The target is a protein of the LprI lysozyme inhibitor family from Qipengyuania. Its binding site is mostly helical, with alanines and larger nonpolar side chains lying among lysines and arginines.

Target sequence: MKKLSLVIAASALLFGHSAFAKDGVESIFADEQLSVGQQYSQAADYCANDAYPNEFNCAQALSKRAEAQLAMAVRKYEQVAMLVSNEENSKCSADADVEGSPQCNGADIVTDLMESQRAWELYRSHHCSLEARNSLGGWGASANYWLCNARLIGNRLRNLQAIFRFYETQFEVQ

The starting design is a 66-residue minibinder: LSEELEEAREEFKEAIENGEPSEDLEELFLDYFFLFVFYGGDDDDDDFDFDEFDELEDLFFEKFDR

Here is the predicted structure of the unmutated complex.
Amino acid sequence: MKKLSLVIAASALLFGHSAFAKDGVESIFADEQLSVGQQYSQAADYCANDAYPNEFNCAQALSKRAEAQLAMAVRKYEQVAMLVSNEENSKCSADADVEGSPQCNGADIVTDLMESQRAWELYRSHHCSLEARNSLGGWGASANYWLCNARLIGNRLRNLQAIFRFYETQFEVQ
Amino acid sequence: LSEELEEAREEFKEAIENGEPSEDLEELFLDYFFLFVFYGGDDDDDDFDFDEFDELEDLFFEKFDR
């Protein structure tokens, strides 16, 4: 029986909502001073170190959250990339089709986004499989895979945000 | 389900009704999705696991496609 927990629980109630605010993943994502890469890195650390006995469920949920956010981001950035491509093509006259010019010779931002994303997904899955190899087995065998996945997605999101920040302000995608 | 999951769902629904900015709605949706997977039986009953999520996802995109 946890006698000290009775006193701690009463004290926590006296400190209000911030003492009862979620200490876990939701608090990390509510922190507007963190980049999305930092949010996923810190949330992955929380799942690994502070979510006992729910480490696997935490890691899996975090990875699925990350996948959903990336899918939404890629959909949004594809729309932005199409607007950029249309604008660049309208400025790319026949004399701008000179060999070697990326913007006029089929170096299309939509193609670059989608092919880089495809290659990155292949890299991520194999890298996280490699990182998650261990001899322990059992129920927790894949927790490291999910944590790796979430961390890499966080970094990918941050990189995509940096690339597309300028373009988003130019075209104001709705 | 857990009280946390229900609170996240209701907070997201209220934000939709109030017309919150898309950045805030996305964060609330993702927080709800995280809790749904963390607490929910999302892998045992595909129809049950997705019905509520599909409805809220549809509402989310309706608010952002206008």

The binder's second helix supplies most of the interface, covering the target from Asn54 to Met72, while its third helix reaches target Met72 and Arg75. Every structure and outcome here comes from computational prediction, not from experiment. Each variant is built on and compared with the current lead, initially the starting design.

F34Q is expected to reduce affinity sharply. Binder Phe34, in the second helix, rests against target Val25, Ala61, Leu62 and Arg65, but with glutamine the binder cannot be placed reliably. A polar amide is probably a poor substitute for a ring on this largely nonpolar patch.

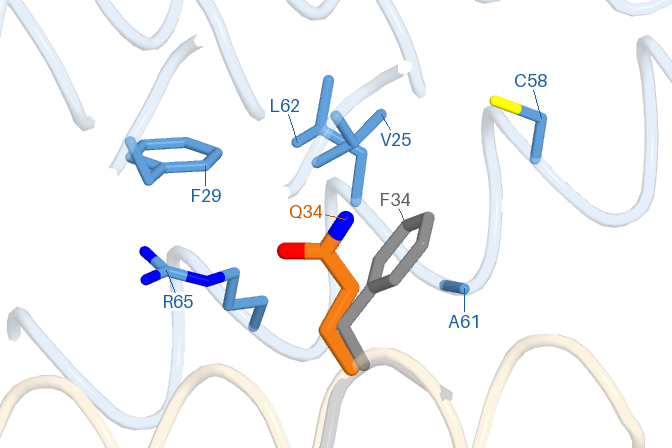
F34Q laid onto the earlier pose, with the old side chain gray, the new one orange, and target residues including Val25, Ala61, Leu62 and Arg65 blue. Only one of the repeated predictions is pictured each time, with dashes for its possible hydrogen bonds; some don't hold up in repeat predictions, and the text doesn't count them.

L30F is far inferior by the score. One turn from Phe34, binder Leu30 nestles among target Arg65, Ala68, Gln69 and Met72. Phenylalanine leaves no convincing bound arrangement. Both side chains are hydrophobic, so the likely trouble is the ring's size and rigid shape.

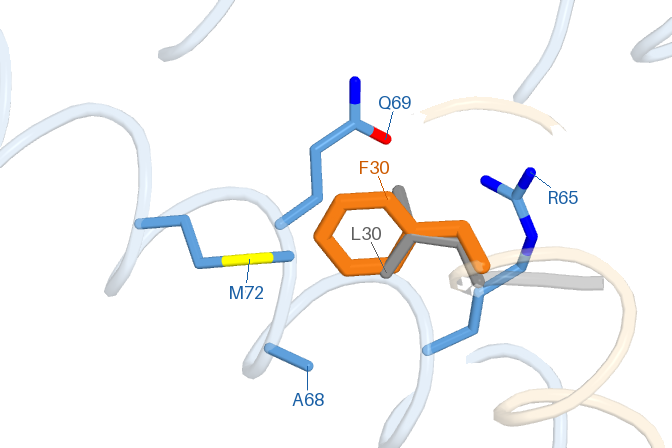
L30F laid onto the earlier pose, beside target Arg65, Ala68, Gln69 and Met72.

For D31E, the predicted effect is negative. Binder Asp31, also in the second helix, forms a salt bridge with target Arg65, whereas with glutamate the binder's position becomes uncertain. The charge is unchanged, which suggests that the extra methylene is hard to accommodate.

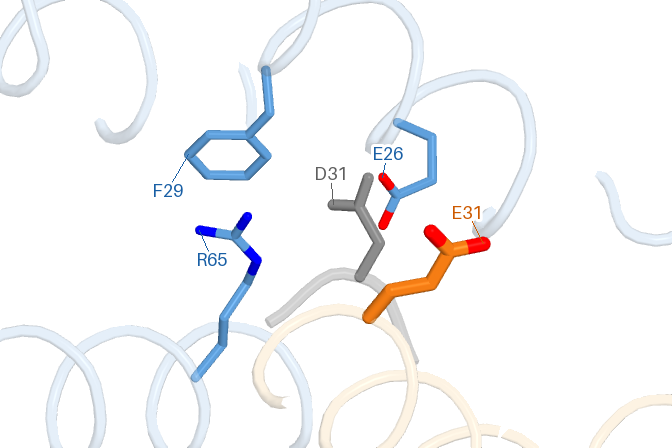
D31E with target Glu26, Phe29 and Arg65.

I16L/V37E is expected to enhance affinity, and both replacements enter the current lead. Binder position 16, in the first helix, has no stable contact with the target before or after. In the second helix, Glu37 keeps valine's packing against target Ala61 and Lys64 and adds a salt bridge to that lysine. The charge pair is a plausible source of the gain, though neither replacement is tested alone.

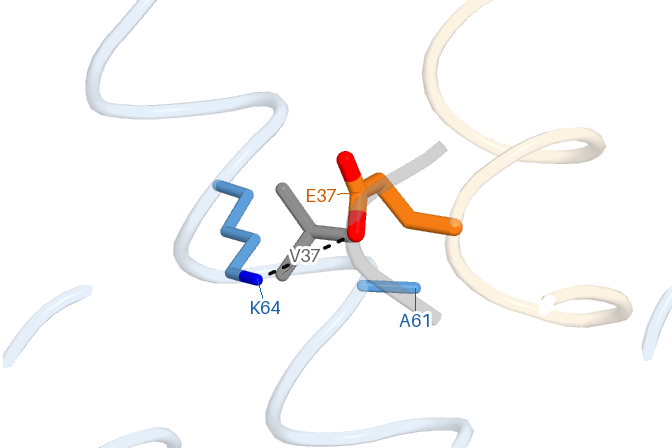
V37E beside target Ala61 and Lys64.

E37Y/F64L is about level by the score, so the current lead stays. Binder Tyr37 still lies against target Ala61 and Lys64 but cannot form the salt bridge. In the third helix, Leu64 keeps phenylalanine's contact with target Met72 and loses the one with Arg75. Elsewhere, binder Phe61 picks up target Ala71, and binder Phe33 lets go of target Arg65. The gains and losses may offset each other.

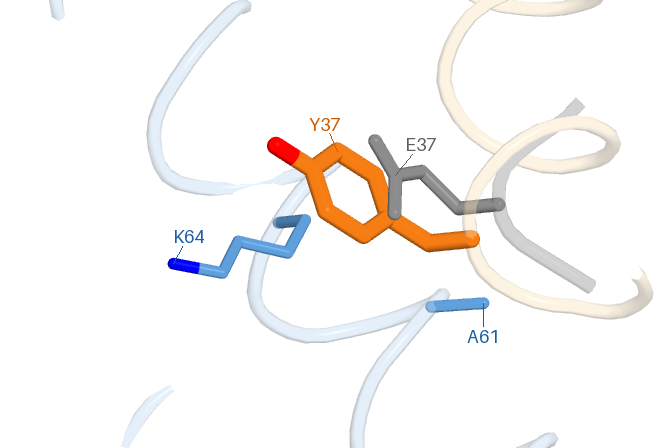
E37Y with target Ala61 and Lys64.

The predicted effect of L35A is negative. Binder Leu35, in the second helix, only grazes target Glu26, and alanine makes no lasting contact. So small a loss hardly explains the result, although leucine might help support the neighboring interface residues.

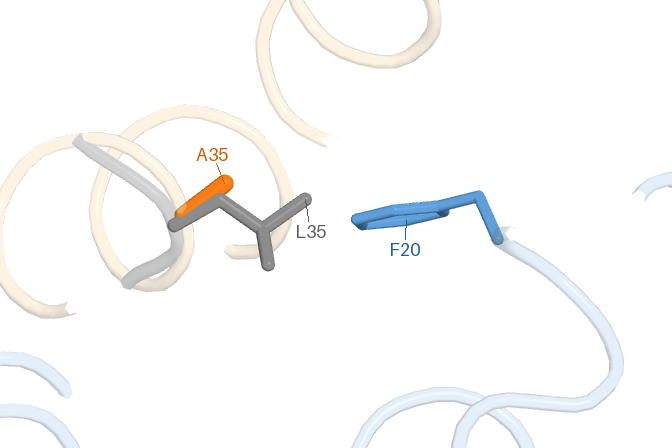
L35A near target Phe20, with the old binder laid onto the new pose.

E26M is expected to reduce affinity greatly. The binder's Glu26, early in the second helix, leans on target Met72, and with methionine no dependable complex emerges. That packing contact alone does not account for the drop. An acid may simply suit this positively charged face of the target better than a nonpolar chain does.

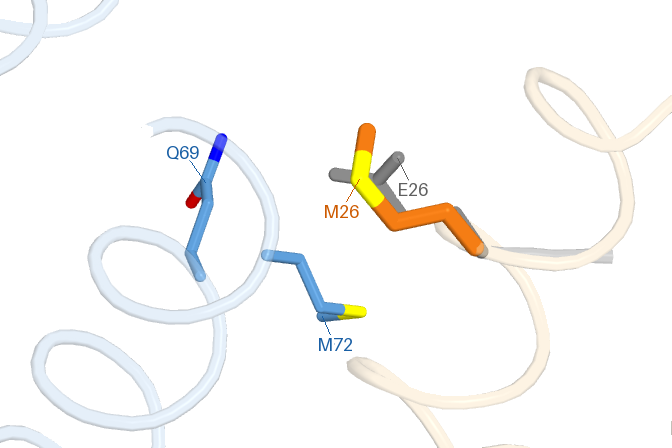
E26M alongside target Gln69 and Met72.

D31N is superior by the score and joins the current lead. The salt bridge from binder Asp31 to target Arg65 becomes a hydrogen bond, and Asn31 also touches the target's Glu26. A neutral amide can plausibly engage the arginine without repelling the nearby acid. Taken with D31E, this suggests that a short polar side chain matters more here than negative charge.

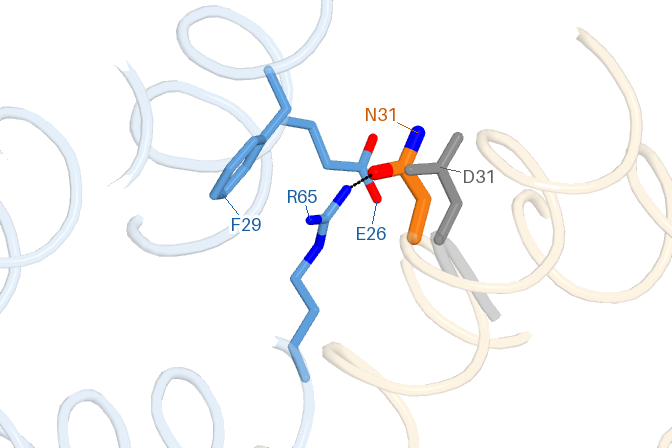
D31N among target Glu26, Phe29 and Arg65.

Y39S has a negative predicted effect. Binder Tyr39, at the end of the second helix, forms a hydrogen bond to the backbone of target Ser18, while serine holds no consistent contact. Serine has a hydroxyl too, but it is probably too short to span the gap.

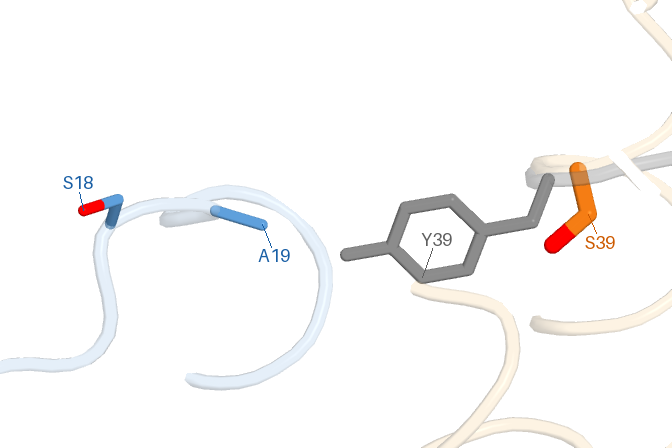
Y39S with target Ser18 and Ala19.

E4K is expected to leave affinity about the same and is not kept. In the first helix, binder Glu4 sits against target Ala19 and Lys22, whereas lysine instead donates a hydrogen bond to the backbone of target Asp23. This edge of the interface appears to tolerate either charge.

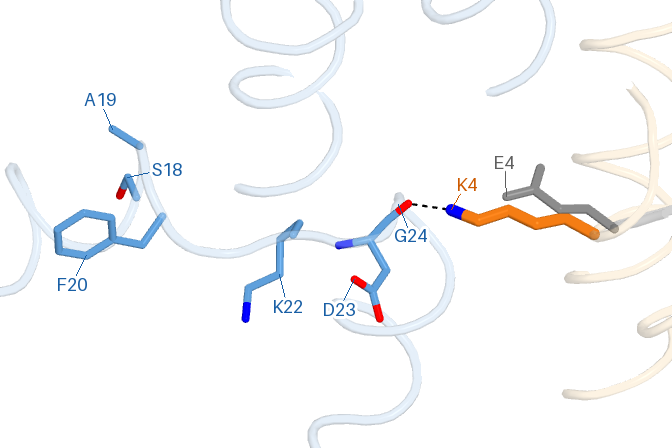
E4K near target Ala19, Lys22, Asp23 and their neighbors.

By the score, E26R is inferior to the current lead. Binder Arg26 preserves the contact with target Met72 and adds a hydrogen bond to the backbone of target Gln174, but it brings positive charge close to target Lys76. Meanwhile, binder Asp65 gains contact with target Arg75, and binder Phe64 loses target Met72. Repulsion may outweigh the additions, which, like E26M, would fit a preference for an acid here.

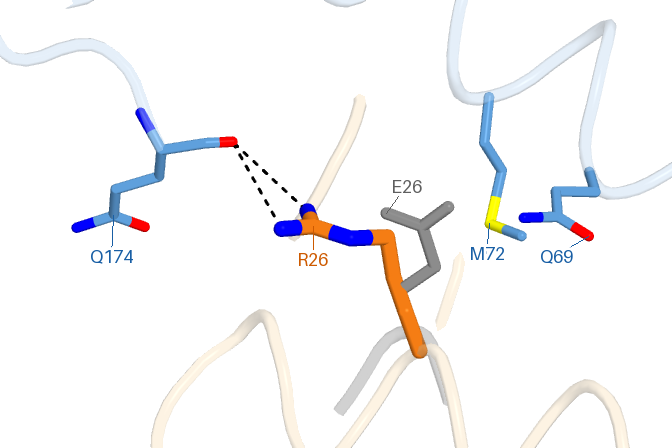
E26R with target Gln69, Met72 and Gln174.

E27A/Y39D is expected to reduce affinity. Binder Glu27, in the second helix, only brushes target Phe29, Ala30 and Arg65, and Tyr39 bonds to the backbone of target Ser18. Neither new residue keeps a regular contact, although binder Phe64 now reaches target Lys76. Losing the tyrosine fits the Y39S result, but the effects of the two replacements cannot be separated.

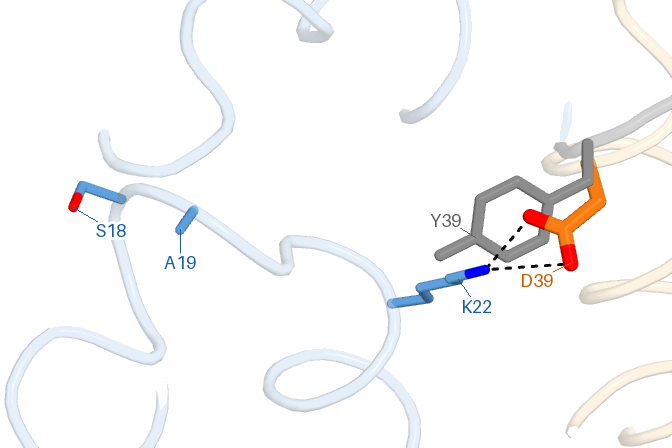
Y39D beside target Ser18, Ala19 and Lys22.

With F33V, the predicted effect is positive, and this variant becomes the current lead. Binder Phe33, midway along the second helix, covers target Lys64, Arg65 and Ala68, while valine touches only Lys64 and Ala68. Binder Glu37 loses its salt bridge to target Lys64, and binder Asp65 gains a backbone hydrogen bond to target Gln79. The local contacts do not explain the improvement, but a smaller side chain may let the whole binder settle differently.

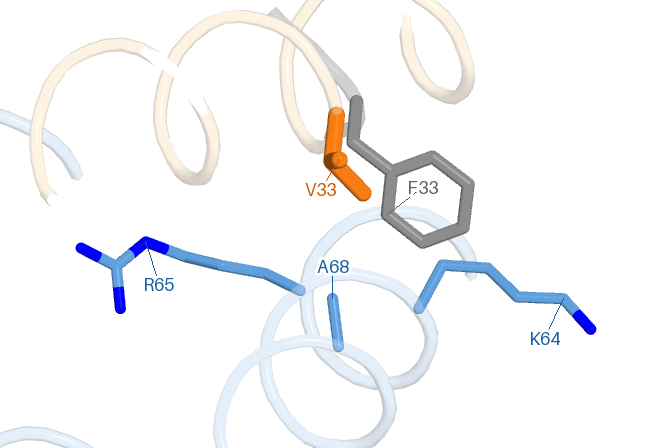
F33V against target Lys64, Arg65 and Ala68.

E4Y/L30Q has a strongly negative predicted effect. In the current lead, binder Glu4 forms a salt bridge with target Lys22 while lying near the target's acidic Asp23 and Glu26, and binder Leu30 occupies the surface between target Arg65 and Met72. The variant has no trustworthy placement on the target. Given the earlier tolerance at position 4 and sensitivity at position 30, polar Gln30 is the likelier cause, though it is not tested alone.

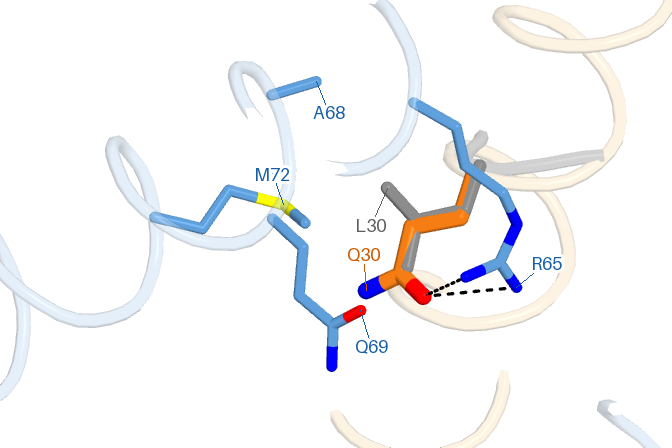
L30Q among target Arg65, Ala68, Gln69 and Met72.

F38L is inferior by the score. Late in the second helix, binder Phe38 spreads across target Ala21, Asn54, Asn57, Cys58 and Ala61. Leucine retains Asn57 and Ala61 and adds target Pro53 but gives up the rest, while binder Asp65 gains packing against target Arg75. A broad, flat ring seems to cover this patch better than a smaller branched chain.

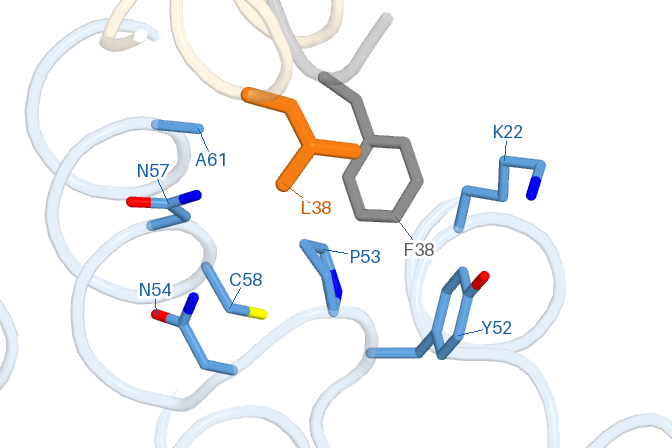
F38L with target residues including Pro53, Asn54, Asn57, Cys58 and Ala61.

The replacement D65W is expected to reduce affinity. Near the end of the third helix, binder Asp65 makes a salt bridge with target Arg75 and a backbone hydrogen bond to target Gln79. Tryptophan exchanges these for packing against target Arg75, Lys76 and Gln79, and binder Phe64 loses touch with Arg75. Added bulk apparently does not make up for the polar interactions at this basic end of the site.

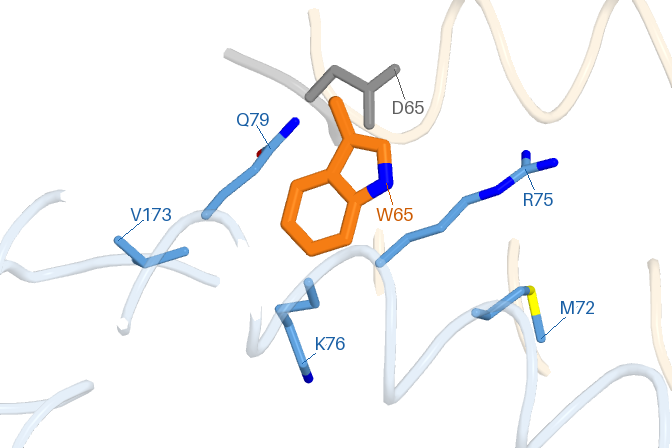
D65W near target Met72, Arg75, Lys76 and Gln79.

For L35Y, the predicted effect is neutral, and leucine stays. Binder Leu35 now rests on target Lys22, and tyrosine keeps that contact while adding a hydrogen bond to target Glu26. Binder Glu7 also gains a salt bridge to Lys22, and binder Asn31 gains contact with target Glu26. These polar interactions may only repay the cost of displacing water.

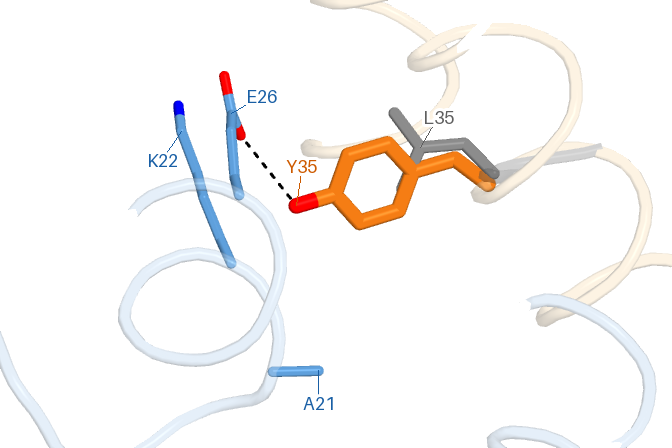
L35Y beside target Ala21, Lys22 and Glu26.

E10D roughly matches the current lead by the score and is not carried forward. Neither glutamate nor aspartate at this position in the binder's first helix makes a persistent contact with the target, so shortening the acid probably changes little at the interface.

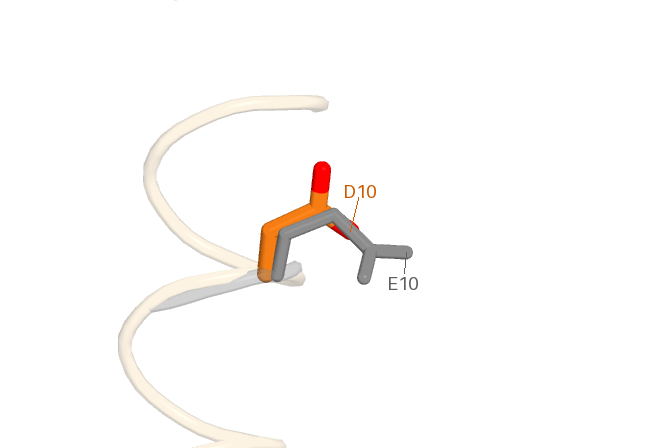
E10D, with no target residue close enough to draw.

The best design overall is I16L/D31N/F33V/V37E, which is expected to enhance affinity greatly over the starting design.

Final sequence: LSEELEEAREEFKEALENGEPSEDLEELFLNYVFLFEFYGGDDDDDDFDFDEFDELEDLFFEKFDR

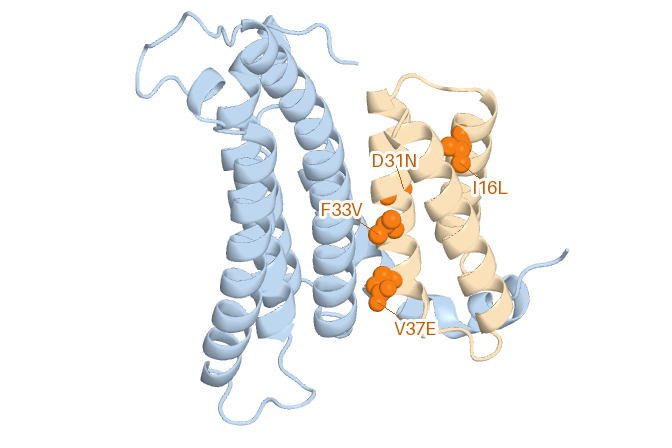
The whole final complex, with the target pale blue, the binder pale orange, and side chains that differ from the start as orange spheres.

The predictions favor a binder whose second helix presents a closely fitted hydrophobic face: Leu30 between target Arg65 and Met72, Phe34 over target Val25, Ala61 and Leu62, and Phe38 across the patch around target Asn57 and Cys58. Beside these, position 33 does better with valine than with phenylalanine. From the third helix, binder Phe60, Phe61 and Phe64 gather around target Met72 and Arg75, although none is tested on its own.

Around that core, the predictions favor acids at binder positions 26 and 65, toward the target's basic Arg75 and Lys76, and a short neutral amide at 31. Tyrosine is preferred at 39, and either leucine or tyrosine serves at 35. Glutamate fits at 37, but its salt bridge appears dispensable, and positions 4 and 10 tolerate the single replacements tried. The changes to avoid are a ring or, probably, a polar group at 30, a polar amide at 34, a longer acid at 31, smaller side chains at 35, 38 and 39, and trading the acids for methionine or arginine at 26 or tryptophan at 65.